Engineer: Our target is Dnaj1p from Eucarida, possibly just one domain of it, and the binder is a nanobody.

Target sequence: MTLYEVLGVSQDASESEIRKQYQELAKKYHPDKSSVEGAQEKFLKVTEAYNVLGDAQKRKEYDDQLKREKLYQEFPVSEELFLEDLERDRKEGVYLHTCRCGGRYILAAQDARNSTEKEVIVACNNCSLSILVLLNCDENT

Starting nanobody: EVQLVESGGGVVQPGGSLRLSCVASRITSSNRMMAWYRQTPGNQRDWLATINGGGRAKYADSVKGRFTVSRDNAKNTVYLQMNSLRPEDTALYYCRDIFFNYWGQGTLVTVSS

Predicted starting complex, target first:
């Protein structure tokens, strides 16, 4: 159950829609004034959801987590590796990694250098497995 | 839902050692990149070390040679061994699942005489 579902809003909801839903649900479940069964627990869940979704930075981080969970479900990832864990083939201009099936993961060095993303998914050339390669491991995350 | 729990913090004299643990629940951390950070009041979290699923690690220059990250996949746990501790290592220490950006609540390390 997503935090958006806790507040009863879409993932595309505006900040004002999120705030409005939070205020309405917080009133409904307020522990001092509500006779609803489980009001205290629901109030805490609603408040926790708003603590994240009501802050632009925390919301962005939450949305990124949802996106990453979807990617992991869509691509069977066998390993998460640093870029330097891959073998560098300077003649071919690629990074290589051997798959347990006998195939290979091949990442063009230009794609790794030019990417604006922190990570890239590389599929095996022989089976359905993938690896996730972390392109940037630094203190600013 | 997913929870990372740090433990092993405490008070230690300069030159001492501590071993921190990070236990993951509701996910297997065994193939994931896990990292350690620390934070002092009023400052951003500082990256210390990252370990991949195979046990290979990278370290920030400030802790290289003194800190070692390791993992025990059977216990779903990542460790930070801290040796030769200094007063400037006093901080709240966090573990992180790098790809999913899950964070623990932190464990406090105080280095003072």
């Amino acid at each position: 159950m997503t935090l958006y579902e806790v507040l009863g809003v879409s993932q595309d909801a505006s900040e004002s829609e999120i705030r409005k839903q939070y205020q309405e649900l917080a009133k409904k479940y307020h522990p001092d004034k509500s006779s609803v069964e489980g009001a205290q627990e629901k109030f805490l869940k609603v408040t926790e959801a708003y603590n994240v979704l009501g802050d632009a930075q925390k919301r962005k981080e939450y949305d990124d987590q949802l996106k990453r969970e979807k990617l992991y479900q869509e691509f069977p990832v066998s390993e998460e590796l640093f870029l330097e864990d891959l073998e560098r083939d300077r003649k071919e201009g690629v990074y290589l990694h051997t798959c347990r099936c006998g195939g290979r993961y091949i990442l063009a060095a230009q794609d790794a250098r030019n990417s604006t993303e922190k990570e890239v998914i590389v599929a095996c050339n022989n089976c359905s497995l993938s690896i996730l390669v972390l392109l940037n491991c630094d203190e600013n995350t | 839902e997913v929870q990372l729990v740090e433990s092993g913090g405490g008070v230690v004299q300069p030159g001492g050692s501590l071993r921190l643990s990070c236990v993951a629940s509701r996910i297997t951390s065994s193939n994931r990149m896990m990292a350690w950070y620390r934070q002092t009041p009023g400052n951003q979290r500082d990256w210390l070390a990252t370990i991949n699923g195979g046990g290979r690690a990278k370290y920030a220059d400030s802790v290289k040679g003194r800190f070692t990250v390791s993992r025990d996949n059977a216990k779903n746990t990542v460790y930070l061994q801290m040796n030769s501790l200094r007063p400037e290592d006093t901080a709240l220490y966090y573990c992180r699942d790098i790809f999913f950006n899950y964070w623990g609540q932190g464990t406090l390390v105080t280095v003072s005489s």

What is the site like?

Analyst: It is rich in acidic residues. Target helices contribute Q65, R68, E69, Y72, E84 and D85, strands contribute E80, F82, E119, L132 and L134, and the tail adds C137 to T141. Numbering is sequential along each chain, not an antibody scheme. All structures and outcomes here are computed predictions, with no assay behind them.

Engineer: Each round starts from the parent sequence, the best so far, which only a better-ranked variant replaces. What does F99L in CDR3 do?

Analyst: It ranks far worse. F99 lies against target R68, Y72, E119 and L132, with a backbone hydrogen bond to R68. The leucine variant cannot be placed reliably, which suggests the broad ring matters.

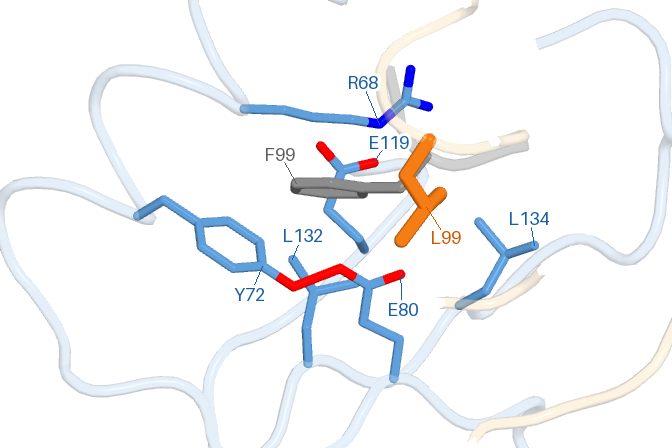
F99L, with the old side chain gray, the new one orange, and target residues including R68, Y72 and L132 blue. Here and below, any dashes link polar atoms that lie close in one sampled model; some don't hold up in repeat predictions, and the text doesn't count them.

Engineer: And M33Q with R56K?

Analyst: Predicted affinity decreases sharply. M33 in CDR1 nestles against target E80, L81, F82 and L134, while R56 in CDR2 forms a salt bridge with target D85. No dependable pose emerges. A polar amide may suit that largely greasy patch poorly, but either swap could be responsible.

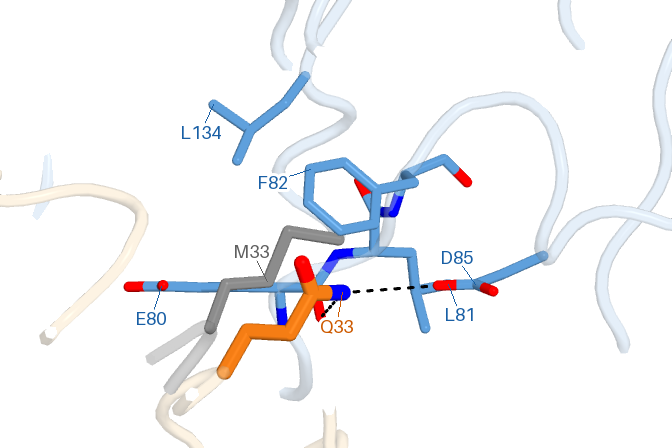
M33Q beside target E80, L81, F82 and L134.

Engineer: What about R96K and I98L in CDR3?

Analyst: The pair ranks worse. In the parent, R96 sits near the like-charged target K118 and I98 touches target L134. Both swaps are conservative, yet the pose becomes too uncertain to explain the loss.

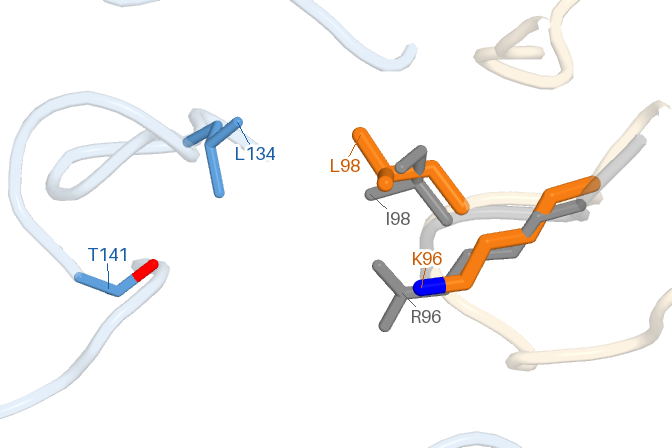
R96K and I98L with target L134 and T141.

Engineer: How does R56Q with F100Y fare?

Analyst: It ranks worse. Neutral Q56 gives up the salt bridge and only grazes target F82 and D85. Y100 in CDR3 keeps the old contacts with target R68, E69 and Y72, while binder I98 leaves target L134. The missing charge is a plausible cause, though not isolated.

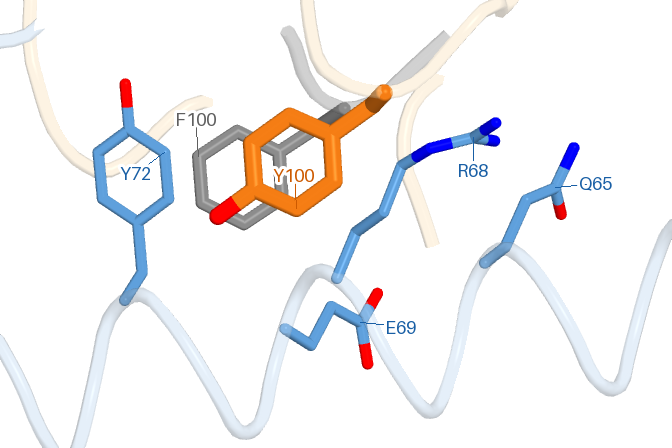
F100Y among target Q65, R68, E69 and Y72.

Engineer: And K58R in CDR2?

Analyst: Predicted affinity is essentially unchanged. Either side chain rests on target F82 and pairs with E84, so the shared positive charge seems sufficient. Binder N52, I98 and N101 lose contacts at no evident net cost, and the parent keeps lysine.

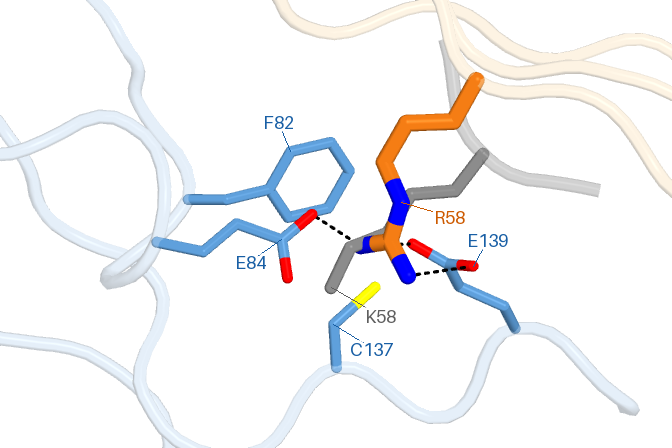
K58R near target F82, E84 and E139.

Engineer: What happens with R32Q and F99S?

Analyst: That round ranks far worse. R32 in CDR1 normally leans on target E80, and F99 spans helix and strand residues. The variant has no trustworthy pose. Losing the ring would fit the F99L result, but R32Q may contribute.

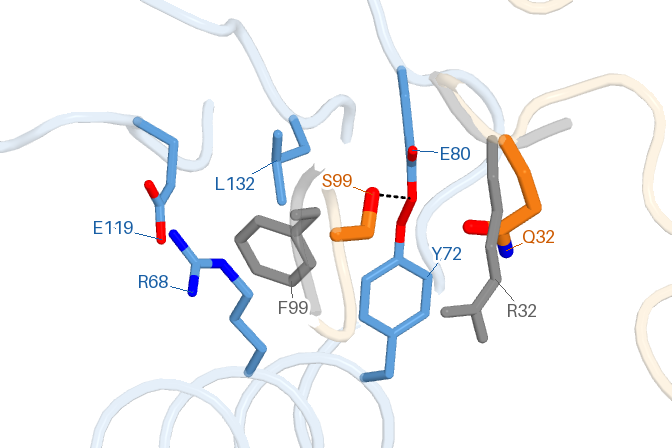
R32Q and F99S with target R68, Y72, E80 and L132.

Engineer: What about R32Y alone?

Analyst: Predicted affinity decreases. With tyrosine, the binder's placement is uncertain. A flexible, positive arginine probably suits the acidic target E80 better than a neutral ring does.

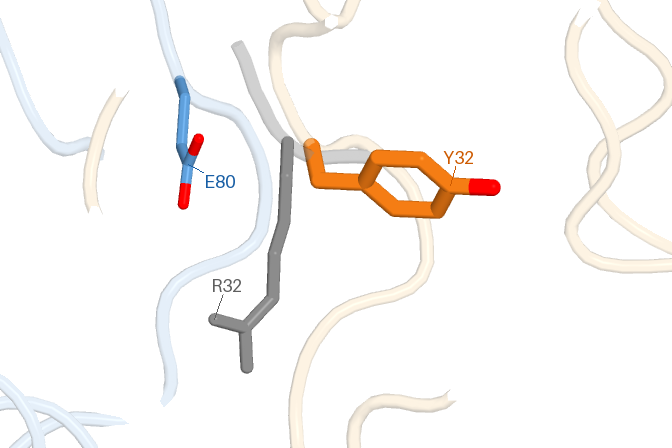
R32Y beside target E80.

Engineer: And F99Y?

Analyst: It ranks better and becomes the parent sequence. Tyrosine keeps the ring's contacts and backbone bond while also reaching target E80 and L134. Its hydroxyl plausibly suits the acidic edge of this hydrophobic patch. Elsewhere, binder R32 gains a salt bridge with target E80, and binder N31 and G54 reach target E79, although binder N52, I98 and N101 lose contacts.

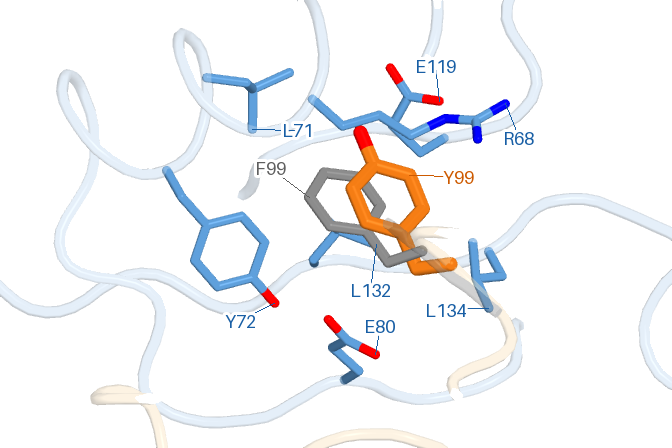
F99Y among target R68, Y72, E80, E119, L132 and L134.

Engineer: How about S29N with F100M?

Analyst: Predicted affinity increases greatly, and both swaps join F99Y in the parent sequence. Position 29 in CDR1 has no lasting target contact before or after. M100 keeps the backbone bond to target Q65 and the contacts with R68 and E69, but rests against Q65 instead of Y72. Binder W47 and T50 also gain contacts with target E139. Flexible methionine may fit the helix better, though S29N could act indirectly.

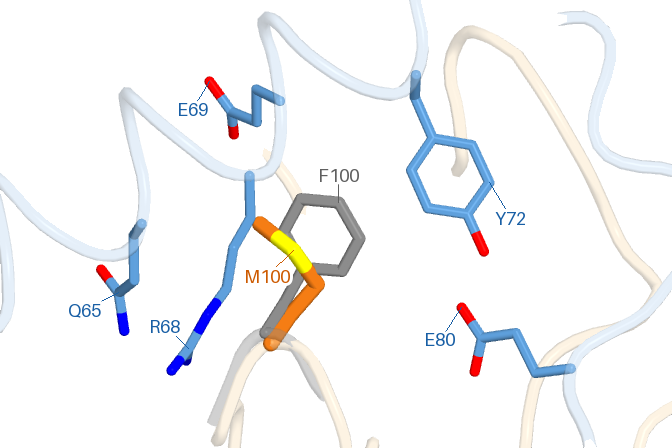
F100M beside target Q65, R68, E69 and Y72.

Engineer: What do T28I and M100F do?

Analyst: Together they rank far worse. F100 returns to target Y72, and binder T50 loses its hold on target E139. Neither residue at CDR1 position 28 steadily touches the target. This fits a preference for methionine at 100, but T28I could also cause the drop.

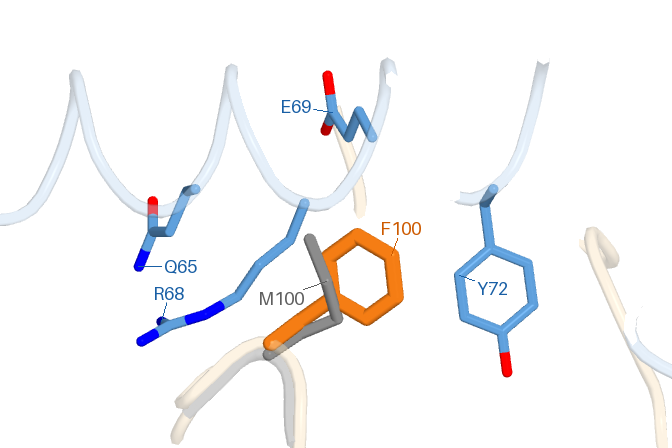
M100F with target Q65, R68, E69 and Y72.

Engineer: And N101T in CDR3?

Analyst: Predicted affinity decreases steeply. In the current parent, N101 touches and hydrogen bonds to target E61. Threonine leaves no reliable pose, perhaps because its shorter, branched side chain cannot make that bond.

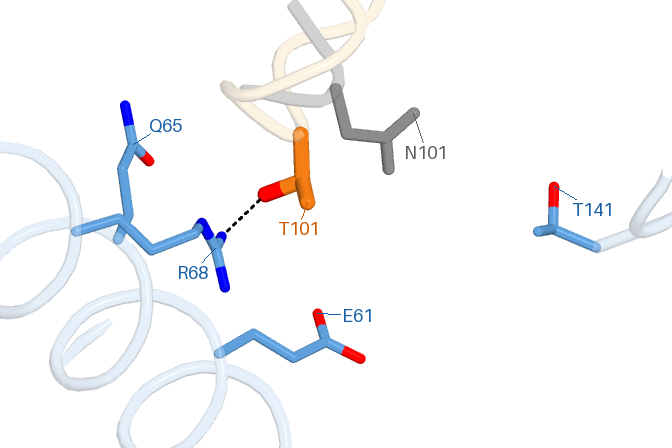
N101T near target E61, Q65 and R68.

Engineer: What about N101F?

Analyst: It also ranks far worse. The ring meets target V52, E61 and Y62, and a backbone bond forms with Q65, but the hydrogen bond to E61 goes. The binder shifts, breaking bonds from its N31 to target E80 and its Y37 to target E139. The new packing apparently cannot compensate.

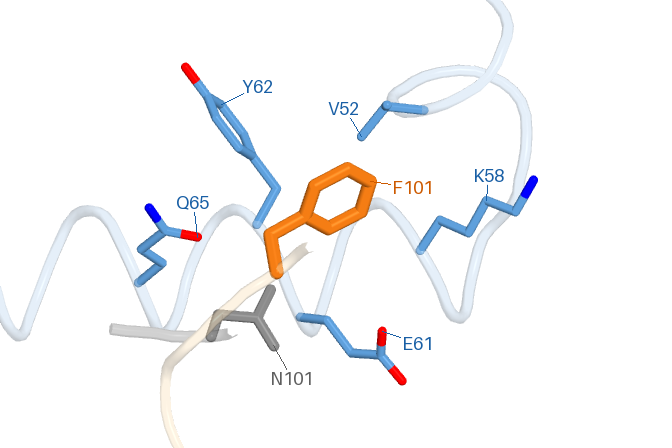
N101F with target V52, E61, Y62 and Q65, the old binder laid onto the new pose.

Engineer: How does G54I in CDR2 do?

Analyst: It ranks worse. Glycine only brushes target E79, whereas isoleucine settles against L81. However, binder T50 and R96 lose hydrogen bonds to the target's tail, so the added bulk may disturb the wider fit.

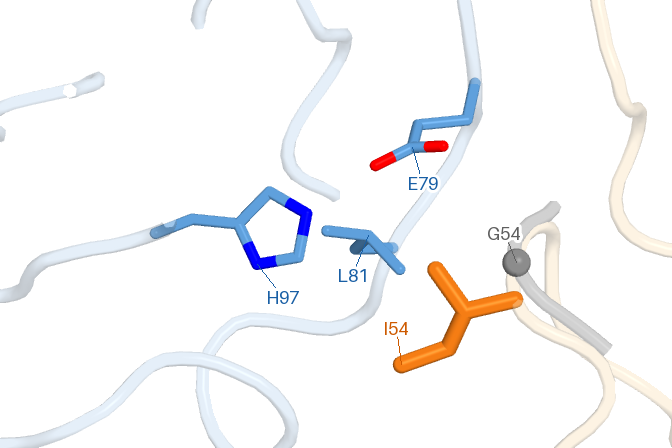
G54I near target E79, L81 and H97.

Engineer: And I98Y with Y99V?

Analyst: There is a large decrease in predicted affinity. Position 98 moves from target D138 to F82 and L134. V99 keeps the backbone bond to target R68 but loses Y72 and E119, including the hydrogen bond that Y99 now makes with E119. That again suggests a need for the ring, without clearing I98Y.

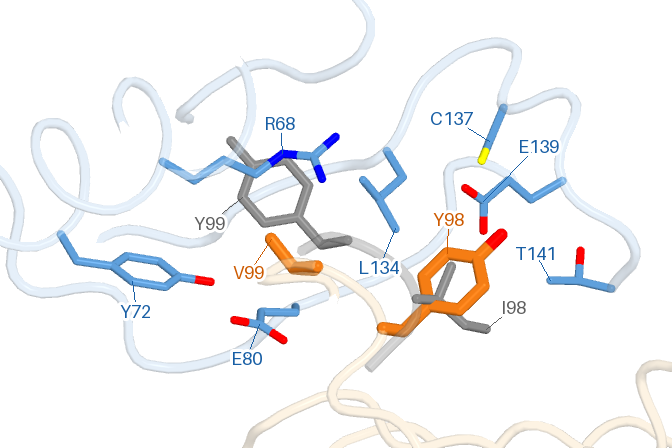
I98Y and Y99V among target R68, Y72, E80 and L134.

Engineer: What does R56T do?

Analyst: It ranks far worse. Short, neutral threonine loses the salt bridge to target D85 and finds no steady partner. Binder K58 pairs with D85 instead of target E139, and other contacts with the tail go too. The site seems to need both positive side chains.

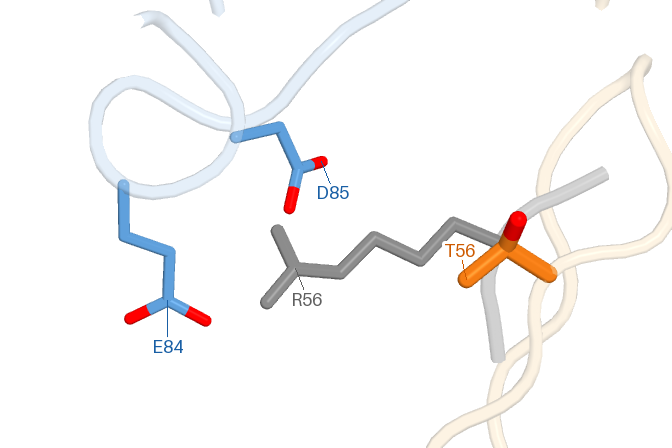
R56T beside target E84 and D85.

Engineer: How about M33A with Y99L?

Analyst: Predicted affinity decreases greatly. Alanine retains target E80 and L134 but no longer reaches L81 or F82. Leucine touches target Y72, V77 and L132, without the bonds to R68 and E119, and the pose shifts. Both swaps probably leave the hydrophobic patch less well covered, though their shares are unknown.

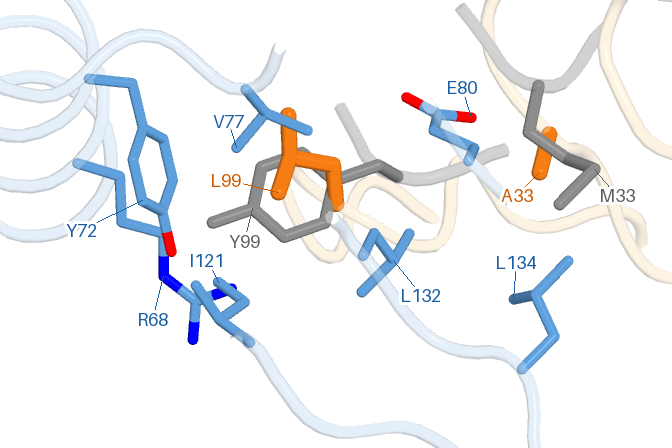
M33A and Y99L with target R68, Y72, V77, E80 and L134.

Engineer: And T28S?

Analyst: It ranks far worse. Neither residue holds a contact with the target, yet binder T50 loses target E139 and binder R96 loses its bond to target D138. Local contacts do not explain this. It also cautions against blaming M100F alone for the T28I round.

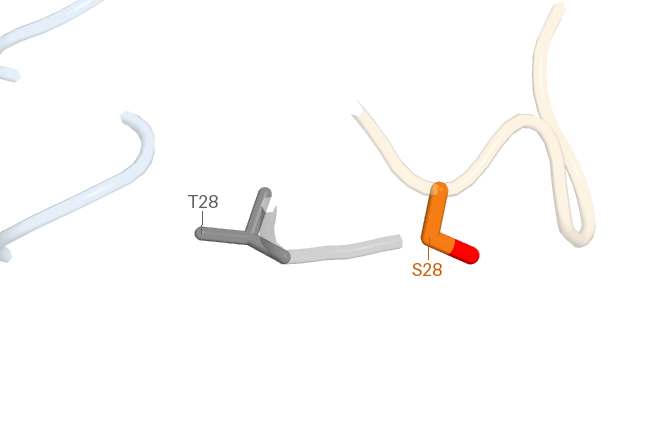
T28S, with the old binder laid onto the new pose and no target residue close enough to draw.

Engineer: What about T28D with R96N?

Analyst: Predicted affinity decreases sharply. Position 28 still has no steady partner. R96 hydrogen bonds to the target backbone at D138, E139 and T141, and the shorter asparagine loses all of this. Binder Y37, W47 and T50 also lose contacts with target E139. Releasing the tail is a plausible cause, but position 28 is itself sensitive.

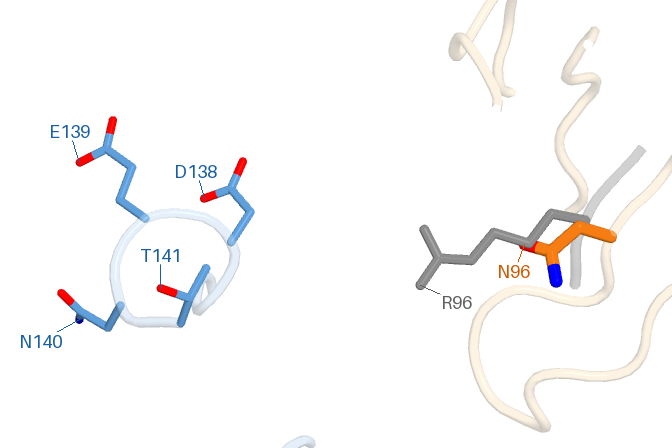
R96N beside target D138, E139, N140 and T141.

Engineer: Which design is best overall?

Analyst: The one carrying S29N, F99Y and F100M. It ranks far better than the start and has a confidently predicted interface.

Final sequence: EVQLVESGGGVVQPGGSLRLSCVASRITNSNRMMAWYRQTPGNQRDWLATINGGGRAKYADSVKGRFTVSRDNAKNTVYLQMNSLRPEDTALYYCRDIYMNYWGQGTLVTVSS

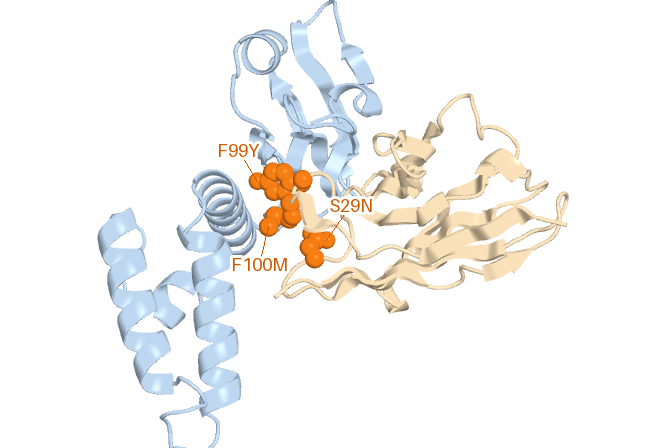
The final complex, with the target pale blue, the binder pale orange, and the S29N, F99Y and F100M side chains as orange spheres.

Engineer: So what does this target want from a binder?

Analyst: The predictions favor a hydrophobic center with polar and positive partners around it. Binder position 99 does best with an aromatic ring, preferably tyrosine, between target Y72, E119 and L132. Binder M33 covers the strand patch and M100 lies along the helix, although both are judged only through paired swaps.

Around them, the predictions favor binder R32 near target E80, R56 at target D85, lysine or arginine at 58 for target E84, and N101 bonding to target E61. Binder Y37, W47, T50 and R96 hold the target's tail, a grip that loosens in many lower-ranked variants.

They disfavor removing the ring at 99, dropping the charge at 56, and adding hydrophobic bulk at 54 or 101, even where it makes new contacts. They also favor keeping binder T28, which matters without steadily touching the target.